Shaping a minibinder against a YbaB/EbfC family protein

A phenylalanine of the target, just beyond a loop with two prolines, sat amid a long and largely hydrophobic site formed mostly by helices. The target was a YbaB/EbfC family nucleoid-associated protein from Nonomuraea, and the starting minibinder engaged it mainly through its first and third helices.

Target sequence: MSLPSPDQDRLYFDQIMRQTEDAISHLRTAKQLIGQVAGTGVAADGFIKVTAGAGGTLSGIDLNPRLLRLPSAVIARELTKAVQAAQDDAARRSQEIVDEVAPYVEALPEPLDETFVRRRVDAVMRDLLAGDR

Starting binder sequence: RRRLSFDELEDRLVQFPLLLSFFEQFRRRAGRRGPELPLPSFDAAVDEAADEVKREARAQGIPNADEVIDRIARLVRRFVRRELRLFDRDLRR

Predicted complex (target, then binder):
């Protein structure tokens, strides 16, 4: 059982602060990339093409006029499939971006982890009580 | 092996500035009281720090900050009280 020196505590928290700023920068970039995600889904042998964003919002539906040969119930079923496929593709692409940035955040201690908070309290209280001789 | 969602990653990073702000406010308030501070004085410093960080977070539009700040205050108060008990024990020896 060893106690960190005051200089080691200061360096540790300085490092955590720098890593947090770096992670925020990475997460901000990831948020911009997620906002640009376009997932695609196709159905009815390519006669239906749907584009979706990360939040599931549809940005486009492209229907081949030959689709109208099909009964309306079939068209509805195939369109539903294409929409779901587009949303799933957008979610997968979004998750890939999250996976790329996650290590930068996961390298940090959890902010409200008791060991991390206790170490910070110990350092602050040590400084505050040092003049109590 | 649990994946954190983007929202969970963002929440973690939002909590660090609140934690750092809380410690800045706490140190300032407890430091003004000097080495003569009894346990109730440190409790007051915790409460005042929480109130100020909530005011700052509200002004910045940070959602759900009050709950996070209350959790921070509970943890810090617990550990501050522990440190004071240890400090008192050391004086008696």
């Amino acid at each position: 059982m060893s106690l960190p020196s005051p200089d080691q505590d200061r360096l540790y928290f300085d490092q955590i602060m720098r890593q947090t700023e770096d992670a925020i920068s990475h997460l901000r970039t990831a948020k911009q990339l997620i906002g640009q995600v376009a997932g695609t889904g196709v159905a009815a042998d390519g006669f239906i093409k749907v584009t979706a964003g990360a939040g599931g919002t549809l940005s486009g539906i492209d229907l081949n006029p030959r689709l109208l040969r099909l009964p309306s119930a079939v068209i509805a079923r195939e369109l539903t499939k294409a929409v779901q496929a587009a949303q799933d593709d957008a979610a997968r692409r979004s998750q890939e971006i999250v996976d790329e940035v996650a290590p930068y955040v996961e390298a940090l201690p959890e902010p409200l982890d008791e060991t991390f908070v206790r170490r910070r309290v110990d350092a602050v209280m040590r400084d505050l009580l040092a003049g109590d001789r | 092996r649990r994946r954190l969602s983007f929202d969970e990653l963002e929440d973690r990073l939002v909590q660090f500035p609140l934690l750092l702000s809380f410690f800045e406010q706490f140190r300032r308030r407890a430091g003004r009281r000097g080495p003569e501070l009894p346990l109730p004085s440190f409790d007051a410093a915790v409460d005042e720090a929480a109130d100020e960080v909530k005011r700052e977070a509200r002004a910045q539009g940070i959602p759900n900050a009050d709950e996070v700040i209350d959790r921070i205050a509970r943890l810090v108060r617990r550990f501050v009280r522990r440190e004071l008990r240890l400090f008192d024990r050391d004086l008696r020896r």

All structures and outcomes here came from computational prediction, not from an assay. Each design was compared with the parent sequence, meaning the best binder up to that point. Residues belong to the binder unless marked as the target's.

With L19M, F23P and V68I, the binder was predicted to be far looser than the parent sequence. No reliable pose emerged. F23 had rested against target R120 and V121, and proline there plausibly disrupted helix 1, though it was not tested alone.

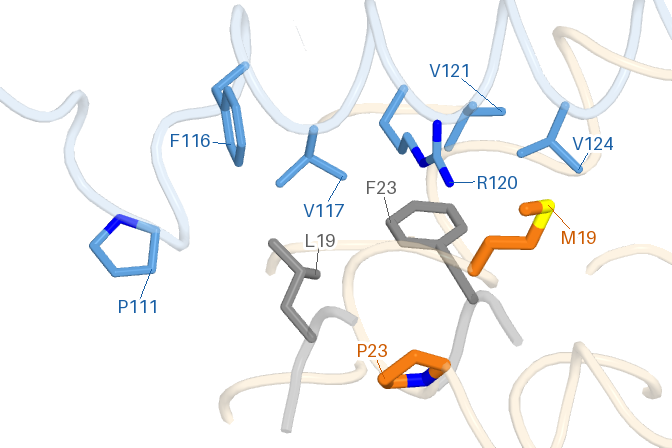
F23P and L19M are laid onto the parent pose near target F116, R120 and V121, with old side chains gray, new ones orange and target residues blue. The close-ups each come from a single predicted structure, whose polar contacts are dashed; some don't hold up in repeat predictions, and the text doesn't count them.

The outcome of L9F, L19Y and F79Y was a large loss in predicted binding. F9 added target V98 and V101 to its contacts, Y19 stayed on target F116, and Y79 hydrogen-bonded to target E114 but left V117. Meanwhile F16, F26 and R71 lost contacts, suggesting that the extra bulk unsettled the fit.

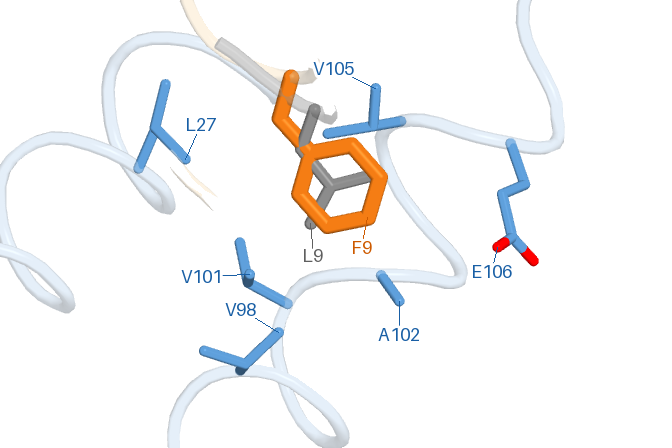
L9F is shown with target L27, V98, V101 and V105.

Next came L19M alone, which neither raised nor lowered the computed affinity. Methionine traded target F116 for P111, L112 and V117, apparently an even exchange of nonpolar surface. This pointed to F23P or V68I as the source of the first design's loss.

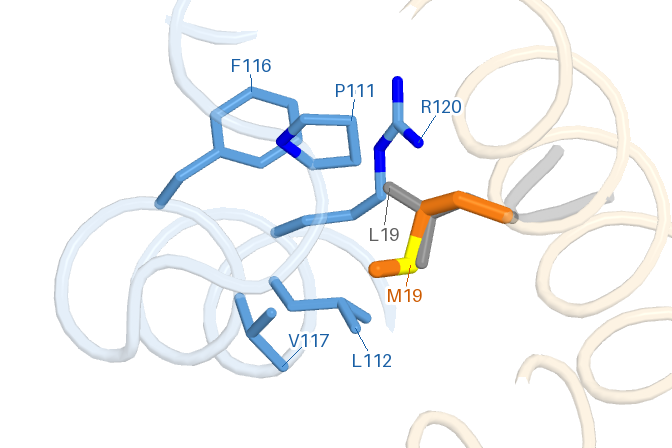
L19M is shown with target P111, L112, F116 and V117.

A30M, P35L and E36F were evaluated together, and the prediction was neutral. M30 settled against target L128 and L35 reached target L128 and L129, while F36 found no lasting partner. E10 lost its salt bridge to target K31, perhaps offsetting the new packing.

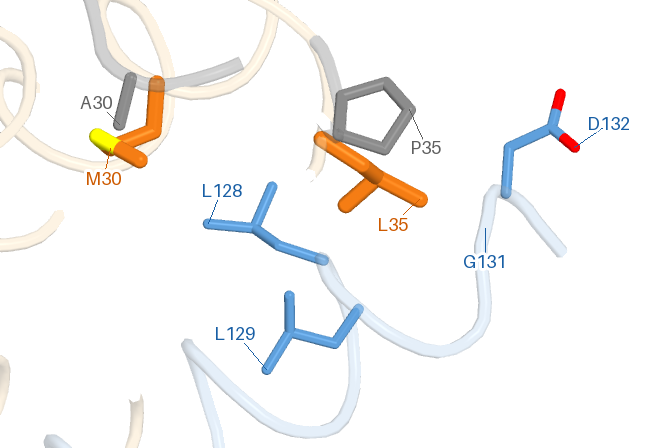
P35L and A30M appear beside target L128 and L129.

L9P, E10D and R12A merited a look because they greatly impaired modelled binding. All three positions let go, giving up packing on target L27, A102, V105 and P111 and salt bridges to target K31 and E110. Proline may also have frayed the start of helix 1.

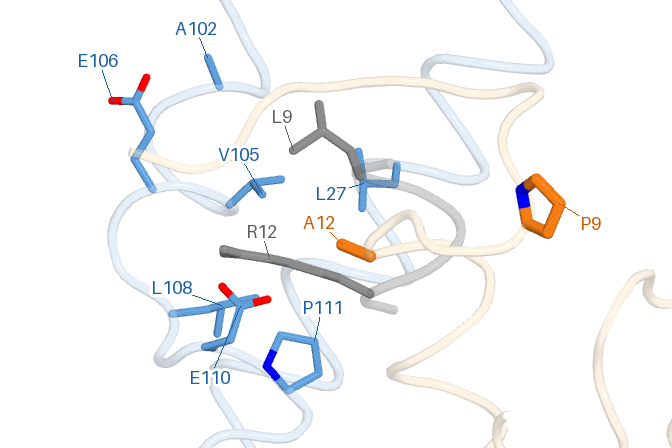
R12A and L9P appear with target L27, V105 and E110.

With S5N, L20I and F42M, predicted binding was on par with the parent sequence. I20 kept target M17 and added F13, but M42 left target M125, and N5 made no stable contact. Gains and losses may have cancelled.

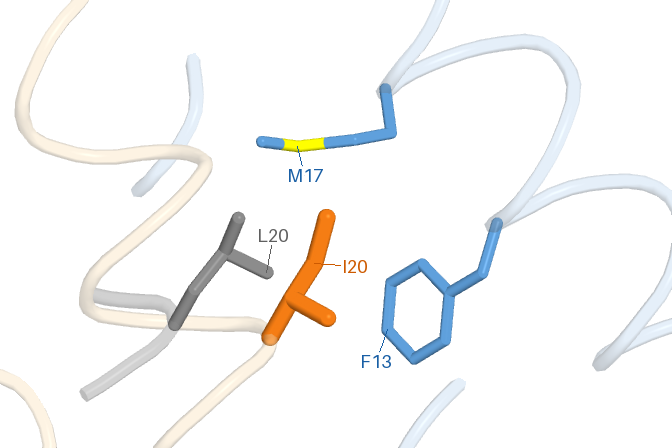
L20I is shown with target F13 and M17.

The outcome of V80S was essentially no change in predicted engagement. Serine still touched target M125, so this position in helix 3 seemed to tolerate a small polar side chain.

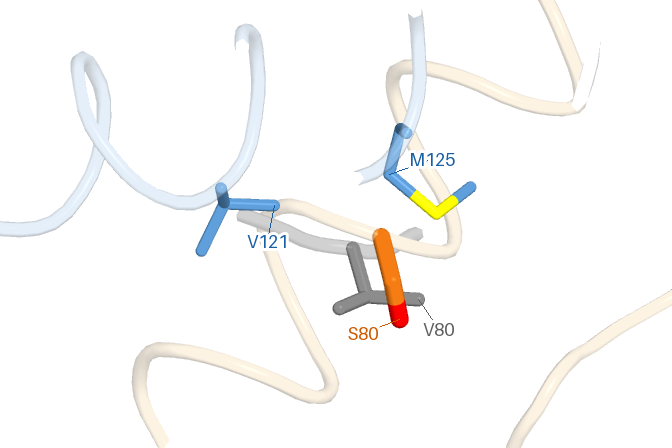
V80S is shown with target V121 and M125.

Next came L9A, F16R and L84G, which lowered the computed affinity. Of their former target partners, A9 kept only L27, R16 kept only P109, and G84 scarcely reached M125. The pose shifted, probably because hydrophobic support had been removed in several places at once.

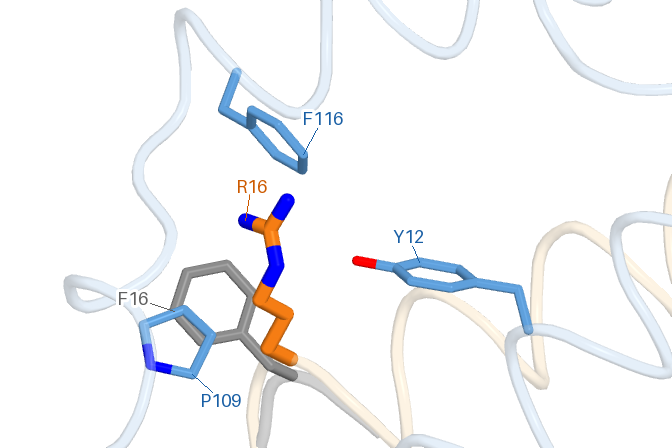
F16R appears near target Y12, P109 and F116, with the old binder laid onto the new pose.

L20F was evaluated alone, and the prediction was strongly favorable. Leucine in this helix 1 position had touched only target M17, whereas phenylalanine also reached target F13. Isoleucine had reached both without a gain, albeit alongside other mutations, so the broad aromatic face may have mattered more than reach alone. This design became the parent sequence.

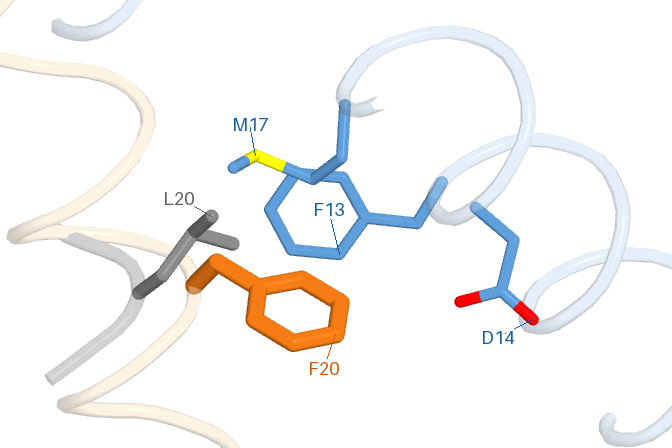
L20F is shown with target F13, D14 and M17.

F6Y was instructive because it left modelled binding about where it was. Near the start of helix 1, tyrosine kept target L27 and K31 but lost I34 and V98. A new backbone hydrogen bond between L4 and target Q95 may have compensated.

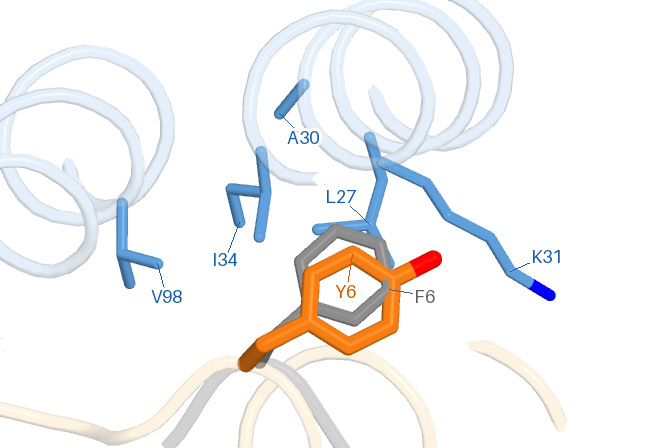
F6Y is shown with target L27, K31, I34 and V98.

With F16R alone, the binder was predicted to be far looser. Phenylalanine had spanned target I16, T20, L108, P109, P111 and F116. Arginine retained only target L108 and P109, hydrogen-bonding to their backbone. Those bonds apparently could not repay the lost packing and the cost of placing a charge in a mostly nonpolar pocket.

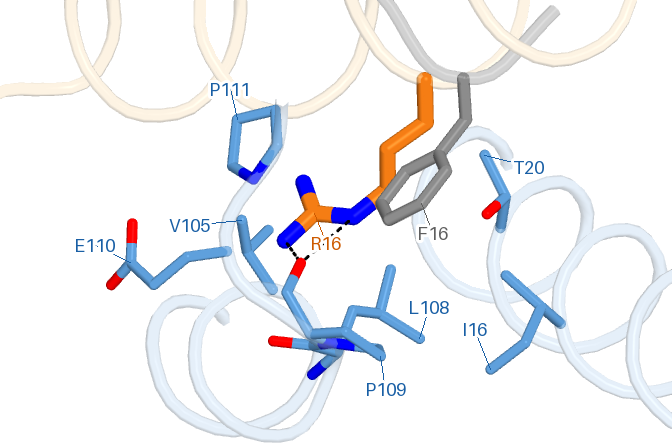
F16R is shown with target I16, T20, L108 and P109.

The outcome of F20L, F23V and E83Q was a loss in predicted binding. Position 20 gave up target F13 and position 23 gave up target V121, although Q83 replaced a like-charge pairing with a hydrogen bond to target D122. Undoing L20F probably contributed to the decline.

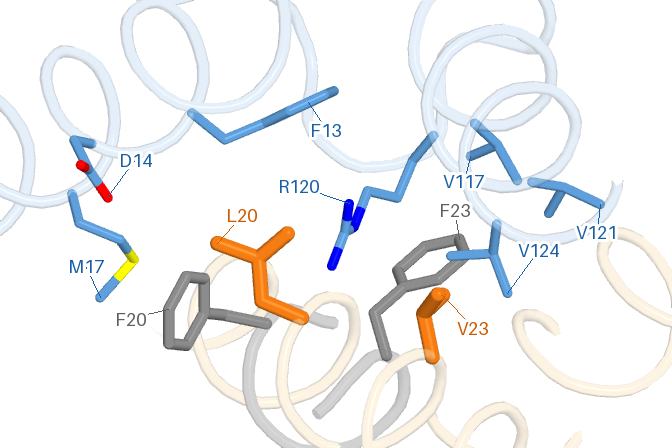
F23V and F20L appear with target F13, M17, R120 and V121.

Next came L13I, R27W and F42W, which left the computed affinity roughly level. I13 exchanged target V105 for T20, W27 moved from target V124 to L128, and W42 added target L128 and L129. The extra aromatic packing brought no evident net benefit.

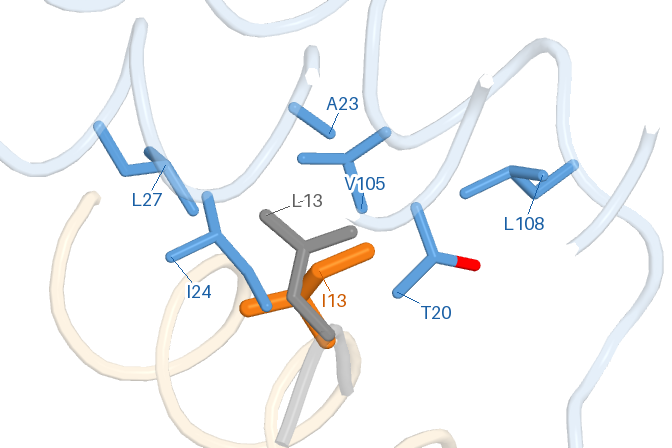
L13I is shown with target T20, A23, I24 and L27.

F16M, P17V and G31R were evaluated together, and the prediction was favorable. Unlike arginine, M16 preserved most of the pocket contacts, losing only target L108. V17 only grazed the target where proline had touched target M17, but removing proline may have steadied helix 1. R31 formed a salt bridge with target D127 and leaned on target L128. No single mutation could be credited, and all three entered the parent sequence.

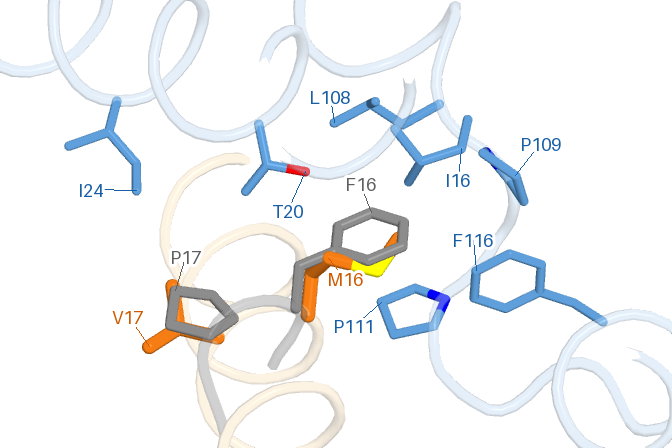
F16M and P17V appear with target I16, T20, P111 and F116.

With P38I, L75T and E83S, the binder was expected to match the parent sequence. Loop position 38 stayed out of steady contact, and T75 lost target E114 but kept V117. S83 removed the like charge near target D122, though also the packing against it, possibly an even trade.

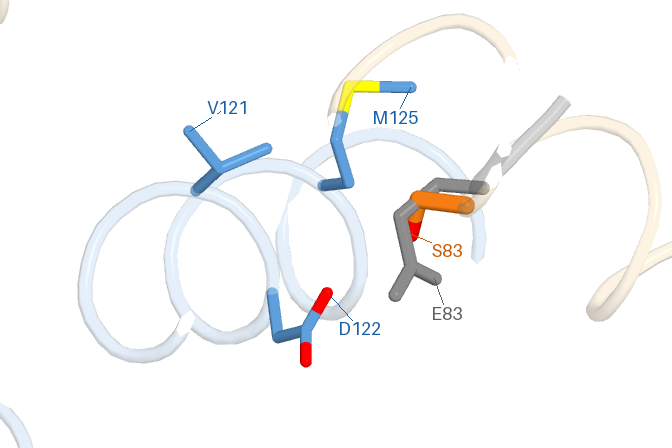
E83S is shown with target V121, D122 and M125.

The outcome of R12F, Q15W and L39F was no appreciable change in predicted engagement. F12 spread from target V105 onto L108, E110 and P111, W15 added target L112, and F39 had no stable partner. The contacts did not explain why this wider coverage earned nothing.

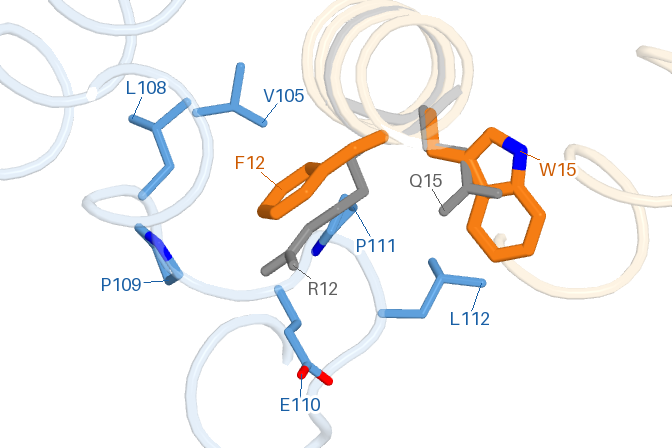
R12F and Q15W appear with target V105, L108, P111 and L112.

Next came L13I alone, which moved the computed affinity neither up nor down. Isoleucine met the same target residues as leucine, A23, I24, L27 and V105, consistent with their similar size and hydrophobicity.

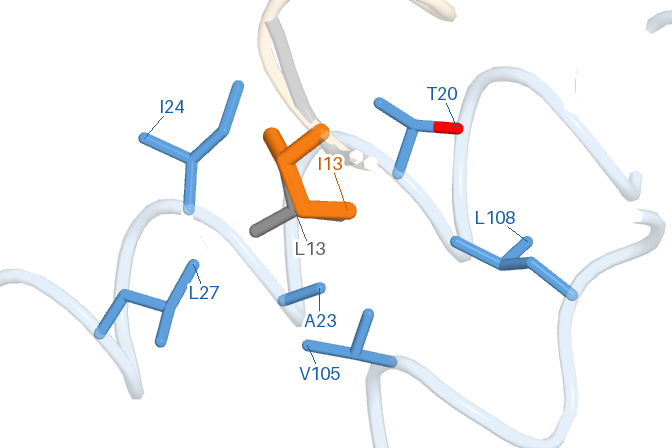
L13I is shown with target A23, I24, L27 and V105.

L9V, L13R and R31H together sharply lowered the computed affinity. R13 left its nonpolar patch for target M17 and T20, V9 lost target A102 and V105, and H31 lacked the salt bridge to target D127. F6 was displaced too, suggesting that helix 1 had slipped, perhaps to accommodate the charge at position 13.

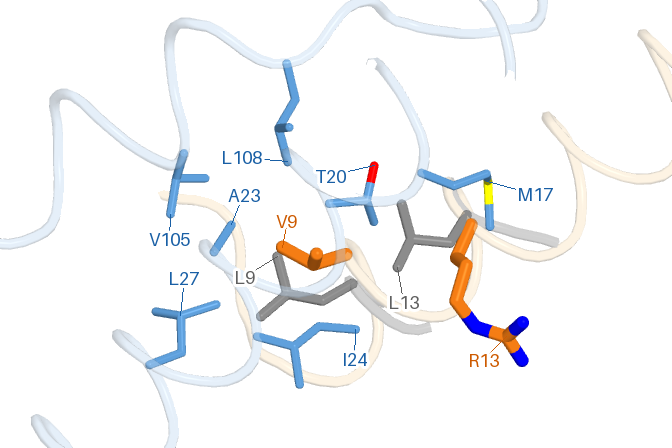
L9V and L13R appear near target M17, T20, I24 and L27, with the old binder laid onto the new pose.

The best design overall carried F16M, P17V, L20F and G31R. It was predicted to bind far better than the starting binder, with a confidently modelled interface.

Final binder sequence: RRRLSFDELEDRLVQMVLLFSFFEQFRRRARRRGPELPLPSFDAAVDEAADEVKREARAQGIPNADEVIDRIARLVRRFVRRELRLFDRDLRR

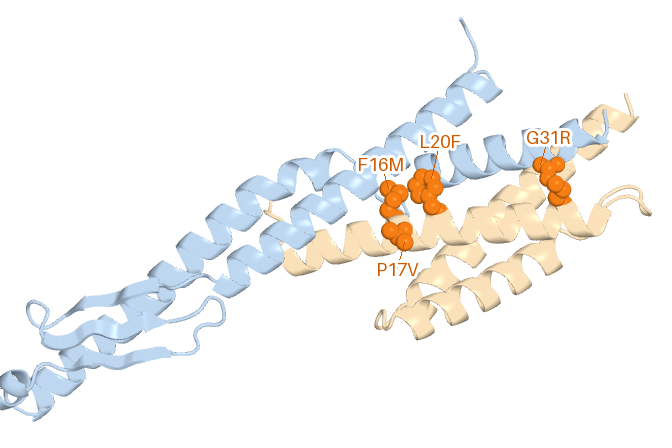
The final complex is shown with the target pale blue, the binder pale orange and the mutated side chains as orange spheres.

Taken together, the predictions favored an unbroken hydrophobic face along helix 1, built from F6, L9, L13, M16, L19, F20, F23 and F26. The clearest preference was for phenylalanine at position 20, against target F13 and M17. Position 16 called for a sizeable nonpolar side chain such as phenylalanine or methionine, position 13 accepted leucine or isoleucine, and position 19 accepted leucine or methionine. Leucine looked safest at position 9, since every design that replaced it fared worse, though always with other mutations present. Valine at 17 and arginine at 31, the latter beside target D127, were favored as part of a group.

On helix 3, L75, F79 and L84 covered the target helix from E114 to M125, and small polar residues were tolerated at positions 75, 80 and 83. The predictions argued most directly against arginine at position 16 and, less certainly, against a charge at 13, new prolines in helix 1 and shrinking several hydrophobic anchors at once. They gave no reward for simply adding bulk around the edges of the interface.